User: A methionine sits among charged and oily neighbors on a helix of my target, a response regulatory domain-containing protein from Paenibacillus. I have a 66-residue minibinder to start from.

Target: MLRVMIVDDEELAVQRLEMILSGIDDVEIGLASMNPQEAYDYARTHPVHLAFLDIAMPKINGLRLSTLLLELNPSISVVFVTGFDNYAIQAFDLNALDYLMKPVTLQRMLKTLDKARKR

Starting binder: MSAEEVIRAVREAPAGDKALVKRLTLDFLDEHPEYAADEKRAEPGQAEKRRLHSELYRAWKEAMRR

The predicted pose of the binder on its target:
Amino acid sequence: MLRVMIVDDEELAVQRLEMILSGIDDVEIGLASMNPQEAYDYARTHPVHLAFLDIAMPKINGLRLSTLLLELNPSISVVFVTGFDNYAIQAFDLNALDYLMKPVTLQRMLKTLDKARKR
Amino acid sequence: MSAEEVIRAVREAPAGDKALVKRLTLDFLDEHPEYAADEKRAEPGQAEKRRLHSELYRAWKEAMRR
Repeated sequence: MLRVMIVDDEELAVQRLEMILSGIDDVEIGLASMNPQEAYDYARTHPVHLAFLDIAMPKINGLRLSTLLLELNPSISVVFVTGFDNYAIQAFDLNALDYLMKPVTLQRMLKTLDKARKR
Repeated sequence: MSAEEVIRAVREAPAGDKALVKRLTLDFLDEHPEYAADEKRAEPGQAEKRRLHSELYRAWKEAMRR
């Protein structure tokens, strides 16, 4: 059972990932939030195996949130969910489990989850 | 299926038939990536696509509660 969180400051992006991930039997969504601070607070008090983070968020972007989450628990797997213009950022963060291009599809998500299960 | 057809089918799904609701929703999302919320491309009708995506989410959420 993979306990996941979804963090993206765009409501429809959160909704899309929630619908996709809810279709997968061994996934439990612990938090789906538009607020990076709420995600950090959640991870302080709840187990999280996998975090899907949008990179381009105001105030606390996804790269910074990833750093904060990994400081709390180095075992968290981070997957960045990014728009097309963020492709170059992948070269700077080699610690991520995966990078997903928006729009995220079920088949691409299944590949990411396979990586998470093997870890 | 169009967004409107999927929304209707999700709303009309039998209570408790979560497998049908998931299949309808996931098939639409895979077939129509242009309905993604964070679409970078400028396209005619993007506001309407966002409205329909939100409507699908609400229908999905209500159906999954039943």

How do they meet?

Model: All structures and binding effects here come from prediction, not laboratory measurement. That methionine is the target's M19, contacted by binder T25 and L29 from helix 2 and Y57 and W60 from helix 3. The loop between those helices reaches target E10 and P103. This design is the first baseline, and swaps always refer to the binder.

User: What happens with Y57S and W60L?

Model: Computed binding goes down sharply. In the baseline, Y57 lies against target Q15, E18 and M19 and hydrogen-bonds to E18, while W60 covers target E18, M19 and S22. The mutant has no reliable placement. Smaller side chains probably cannot replace those broad rings, though the swaps' effects can't be separated.

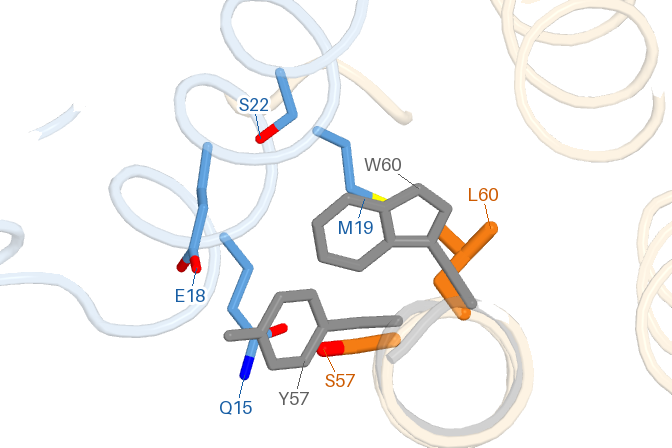
Y57S and W60L by target Q15, E18, M19 and S22, with old side chains gray, new ones orange and target residues blue. Each close-up shows one of several predicted models, with close polar atoms joined by dashes; some don't hold up in repeat predictions, and the text doesn't count them.

User: And P33V with H53F?

Model: This mutant is more likely to bind, by the model, and becomes the baseline. On helix 3, H53 leaned only on target R16, whereas F53 reaches L12, Q15, R16 and M19. A nonpolar ring plausibly suits that floor of leucine, methionine and the carbon stems of polar side chains. In the loop, P33 grazed target P103, and V33 also brushes R16 and T105, so it may contribute.

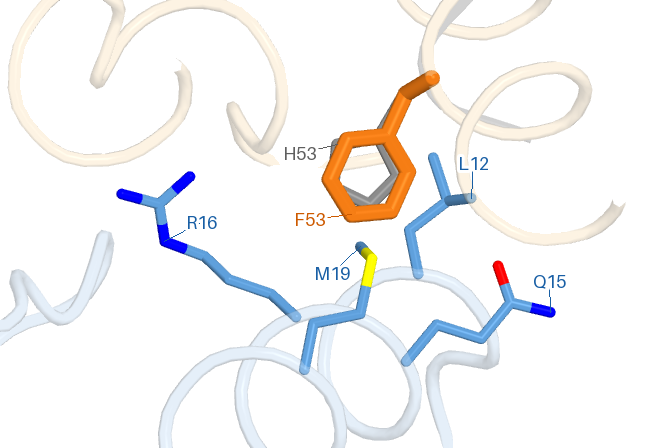
H53F among target L12, Q15, R16 and M19.

User: What about F53Y and Y57K?

Model: The pair scores far below the baseline, with no dependable bound structure. Y53 adds a hydroxyl where F53 sat against largely nonpolar atoms. K57 could in principle pair with target E18, but lacks the flat face that Y57 laid on Q15 and M19. Either could be responsible.

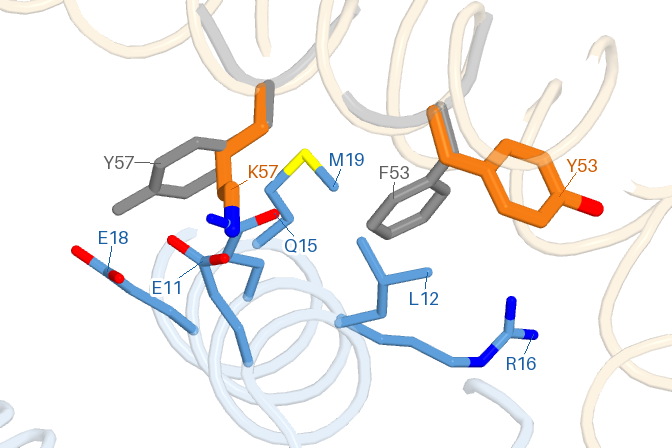
F53Y and Y57K near target L12, Q15, R16, E18 and M19.

User: How do L26Y and D27E fare?

Model: They are predicted to improve binding, and both join the baseline. On helix 2, Y26 keeps leucine's contacts with target I20, G23 and L106 and adds a hydrogen bond to the I20 backbone. Tyrosine seems suited to an oily patch with backbone exposed beside it. Position 27 has no lasting target contact either way. Binder K22 also gains a hydrogen bond to the target's G23 backbone, and binder L56 settles against M19.

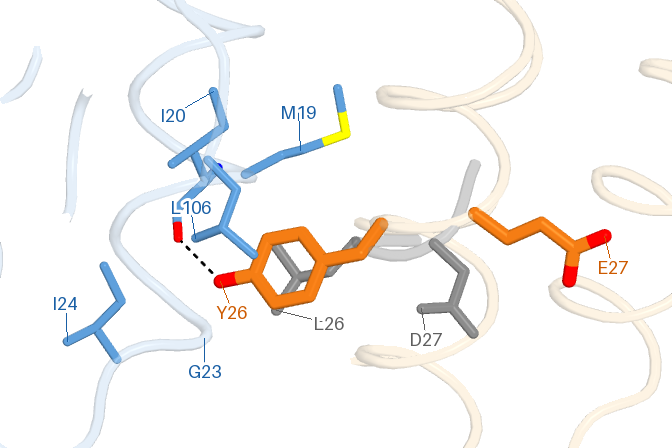
L26Y and D27E near target I20, G23 and L106.

User: Suppose we take L56V and Y57M.

Model: That mutant is much less likely to bind, by the model, and its position on the target is uncertain. Both original helix 3 residues touched target M19. Valine is shorter than leucine and less comfortable in a helix. Methionine is greasy, but offers neither Y57's ring nor its hydroxyl for target E18.

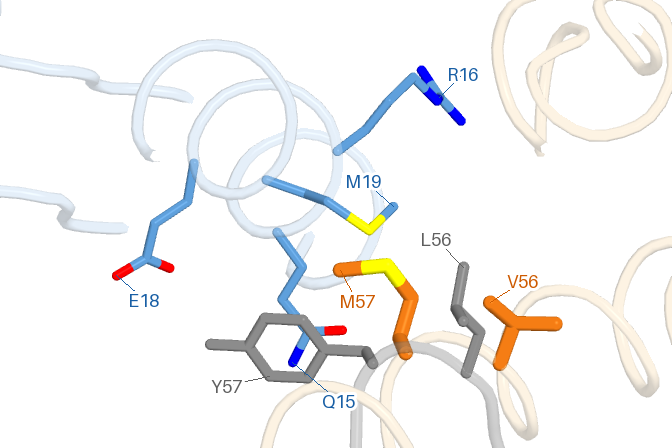
L56V and Y57M beside target Q15, E18 and M19.

User: What do L24Y, T25A and V33D do?

Model: The combination is computed to be unfavorable, so the baseline stays. Position 24 makes no persistent target contact before or after. T25 rested on target M19, which the smaller A25 only skims. D33 trades valine's contact with target P103 for a salt bridge to R16, and binder R50 gains one to E10. However, binder L29 leaves M19 and K22 loses its bond to G23. The charge pairs apparently don't repay those losses.

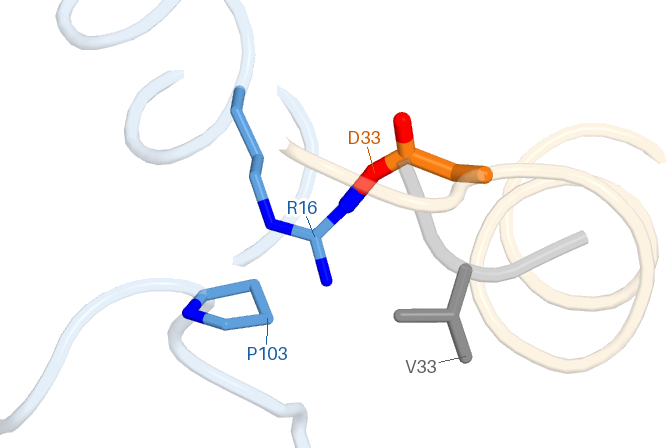
V33D with target R16 and P103.

User: And E39L with Y57G?

Model: Computed binding falls steeply, and no convincing complex emerges. The loop's E39 lay against target L12, which leucine might also manage. Glycine, though, removes all of Y57's side-chain contact with target Q15, E18 and M19 and tends to loosen helices, making it the likelier cause.

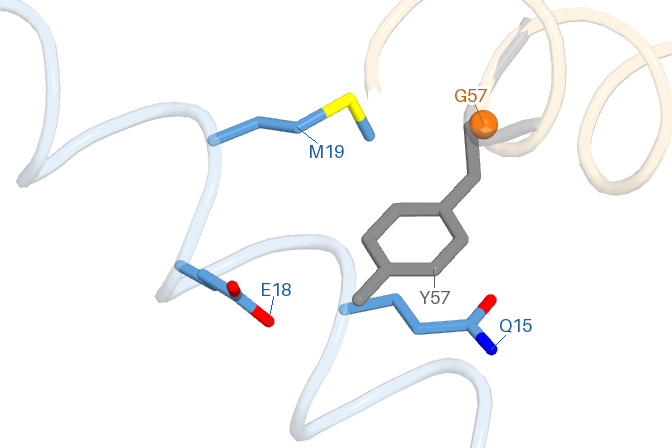
Y57G opposite target Q15, E18 and M19.

User: How about A19E, V33D and E34K?

Model: This mutant scores above the baseline and replaces it. The loop's E34 only grazed target R16 and P103, while K34 lies against P103 and T105, perhaps using lysine's long carbon stem. D33 gives up valine's contact with P103 and merely brushes R16, and binder A37 now rests on R16. Binder position 19 stays clear of the target. V33D has now appeared in both a loss and a gain, so its own effect is unclear.

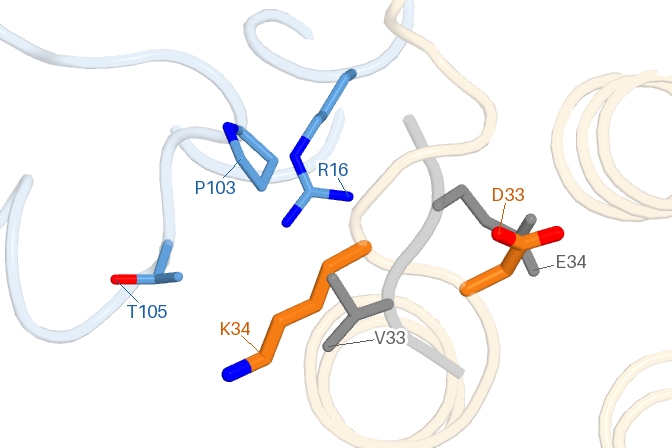
V33D and E34K near target R16, P103 and T105.

User: What comes of E39Y, R50D and L56F?

Model: They are predicted to impair binding and are not kept. Despite the like charge of target E10 nearby, E39 nestled against E10 and L12 and hydrogen-bonded to the backbone of E11 and L12. Y39 loses that hold and only skims target K102 and P103. D50 still touches target L12, and F56 still touches M19. Binder D33 gains a salt bridge to R16, but binder K34 and Y35 leave P103, and A37 leaves L12, suggesting a dislodged loop.

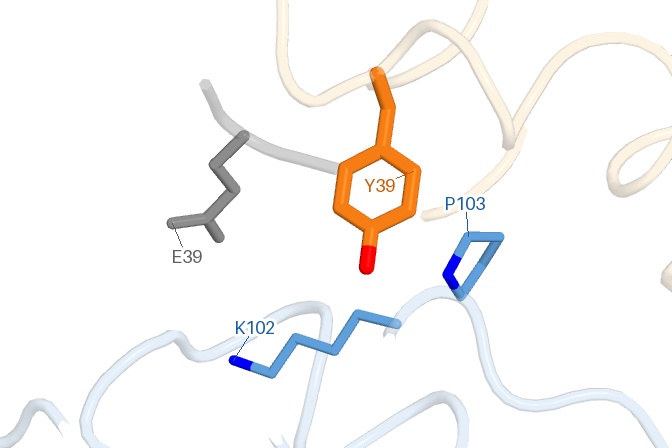
E39Y near target K102 and P103.

User: And T25S, D33I and Y57R together?

Model: The mutant scores well below the baseline and cannot be placed reliably. Serine drops a methyl from T25, which sat against target M19, and isoleucine replaces a loop aspartate that hardly met R16. Arginine could complement target E18, but probably cannot reproduce Y57's fit across Q15 and M19.

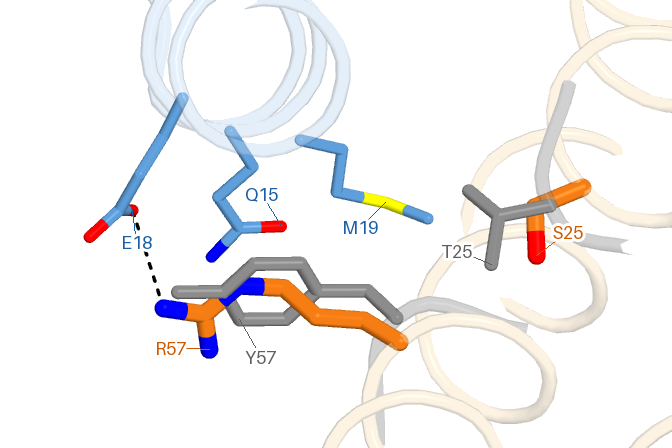
T25S and Y57R by target Q15, E18 and M19.

User: What about T25F, R50F and Y57Q?

Model: These are computed to be strongly unfavorable, leaving no trustworthy arrangement. Phenylalanines replace T25 at target M19 and R50 at target L12, and might crowd those spots. Glutamine can hydrogen-bond but lacks Y57's ring. Every Y57 replacement so far accompanies a large drop, which points to the tyrosine, although none comes alone.

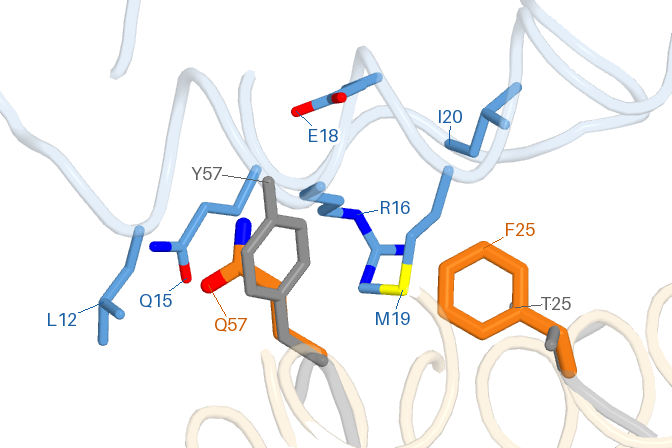
T25F and Y57Q near target Q15, E18, M19 and I20.

User: How does A9K with R50D turn out?

Model: Computed binding goes down, and the baseline stands. Position 9, on helix 1, has no stable target contact in either form. D50 keeps arginine's contact with target L12, and both it and binder D33 form salt bridges to R16. Meanwhile binder L29 loses its backbone hydrogen bond to R16 and its packing against R16 and M19. The acids may draw R16 away from a more useful arrangement.

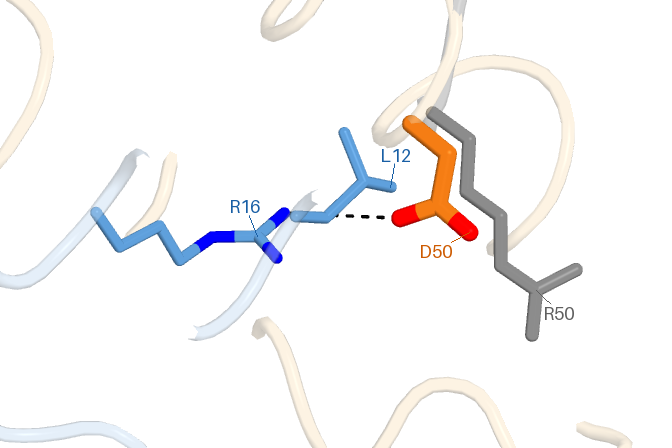
R50D beside target L12 and R16.

User: What happens with K34E and E39Y?

Model: This pair makes the design less likely to bind, by the model, and is dropped. Neither new loop residue holds the target: K34's contacts with P103 and T105 vanish, as do E39's around E10, E11 and L12. Binder A37 also leaves target L12 and R16, and L29 loses its hydrogen bond to R16. Again a salt bridge from binder D33 to R16 appears, seemingly too little to compensate.

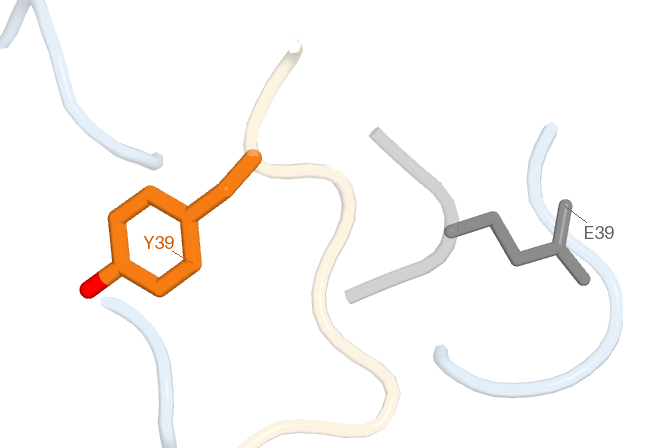
E39Y, with no target residue close enough to draw.

User: And T25G with Y26F?

Model: The mutant scores below the baseline, which is retained. F26 keeps contact with target I20 and L106 and touches G23, but has no hydroxyl to bond to the I20 backbone. G25 scarcely reaches target M19, where threonine sat firmly, and may weaken helix 2. Binder W60 also slips off target E18. Either swap could account for the decline.

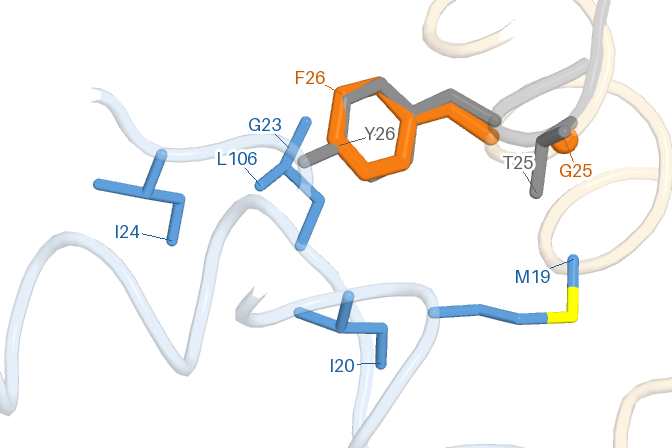
T25G and Y26F near target M19, I20, G23 and L106.

User: What do R50G and L56P do?

Model: They are predicted to impair binding severely, with no credible docking. R50 had rested on target L12 and L56 on M19. Glycine has no side chain and proline interrupts a helix's backbone hydrogen bonds, so they may disrupt helix 3, which also carries F53, Y57 and W60.

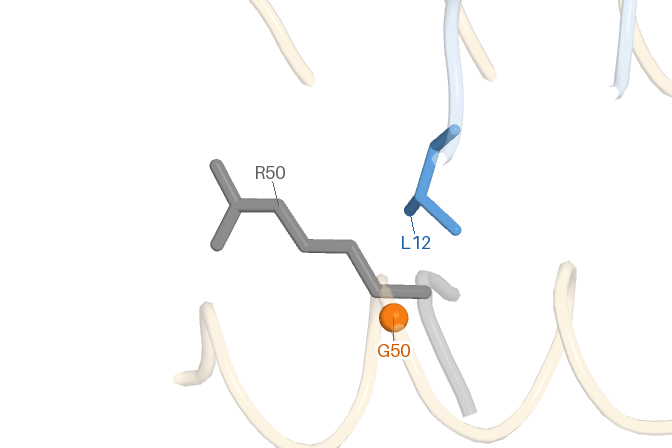
R50G next to target L12.

User: And L29R with F53Y?

Model: Computed binding drops a long way, and the mutant finds no settled position. L29 lay against target R16, M19 and I20, so arginine would bring charge into an oily spot beside another positive residue. Y53 again adds a hydroxyl at F53's site among target L12, Q15, R16 and M19. Neither swap is isolated.

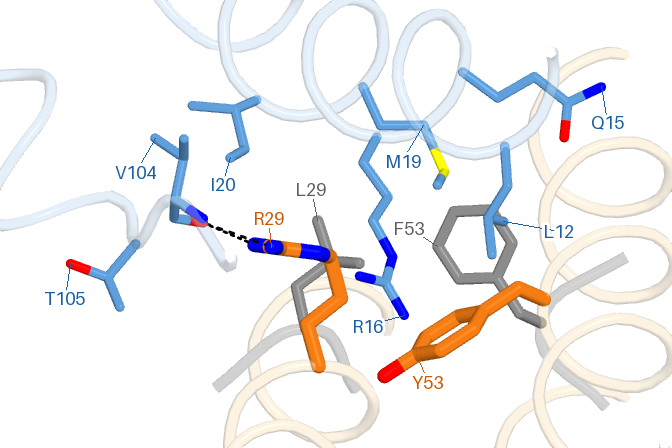
L29R and F53Y near target L12, Q15, R16, M19 and I20.

User: Which design is best overall?

Model: The baseline carrying A19E, L26Y, D27E, P33D, E34K and H53F relative to the start. It scores far above the starting design, with a confidently predicted interface.

Final binder: MSAEEVIRAVREAPAGDKELVKRLTYEFLDEHDKYAADEKRAEPGQAEKRRLFSELYRAWKEAMRR

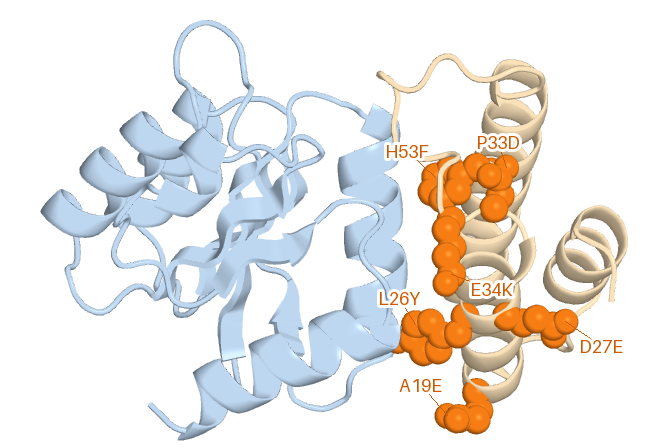
The final complex, with the target pale blue, the binder pale orange and side chains changed from the start as orange spheres.

User: So what does this target want from a binder?

Model: With the caveat that swaps always come in groups, the predictions favor close, largely nonpolar cover around target M19. That means binder T25, L29 and L56 alongside the rings of F53, Y57 and W60, with Y57 also hydrogen-bonding to target E18. At one edge, they favor binder Y26, which both packs on target I20 and bonds to its backbone. In the loop, they favor K34's long side chain across target P103 and T105, and E39 bonding to the backbone of target E11 and L12, next to where binder R50 rests.

They argue against replacing Y57 with a nonaromatic residue, adding polarity at 29 or 53, shrinking T25, putting tyrosine at 39, or placing glycine or proline in the contacting helices. Salt bridges to target R16 look like a poor trade when they cost packing or backbone hydrogen bonds.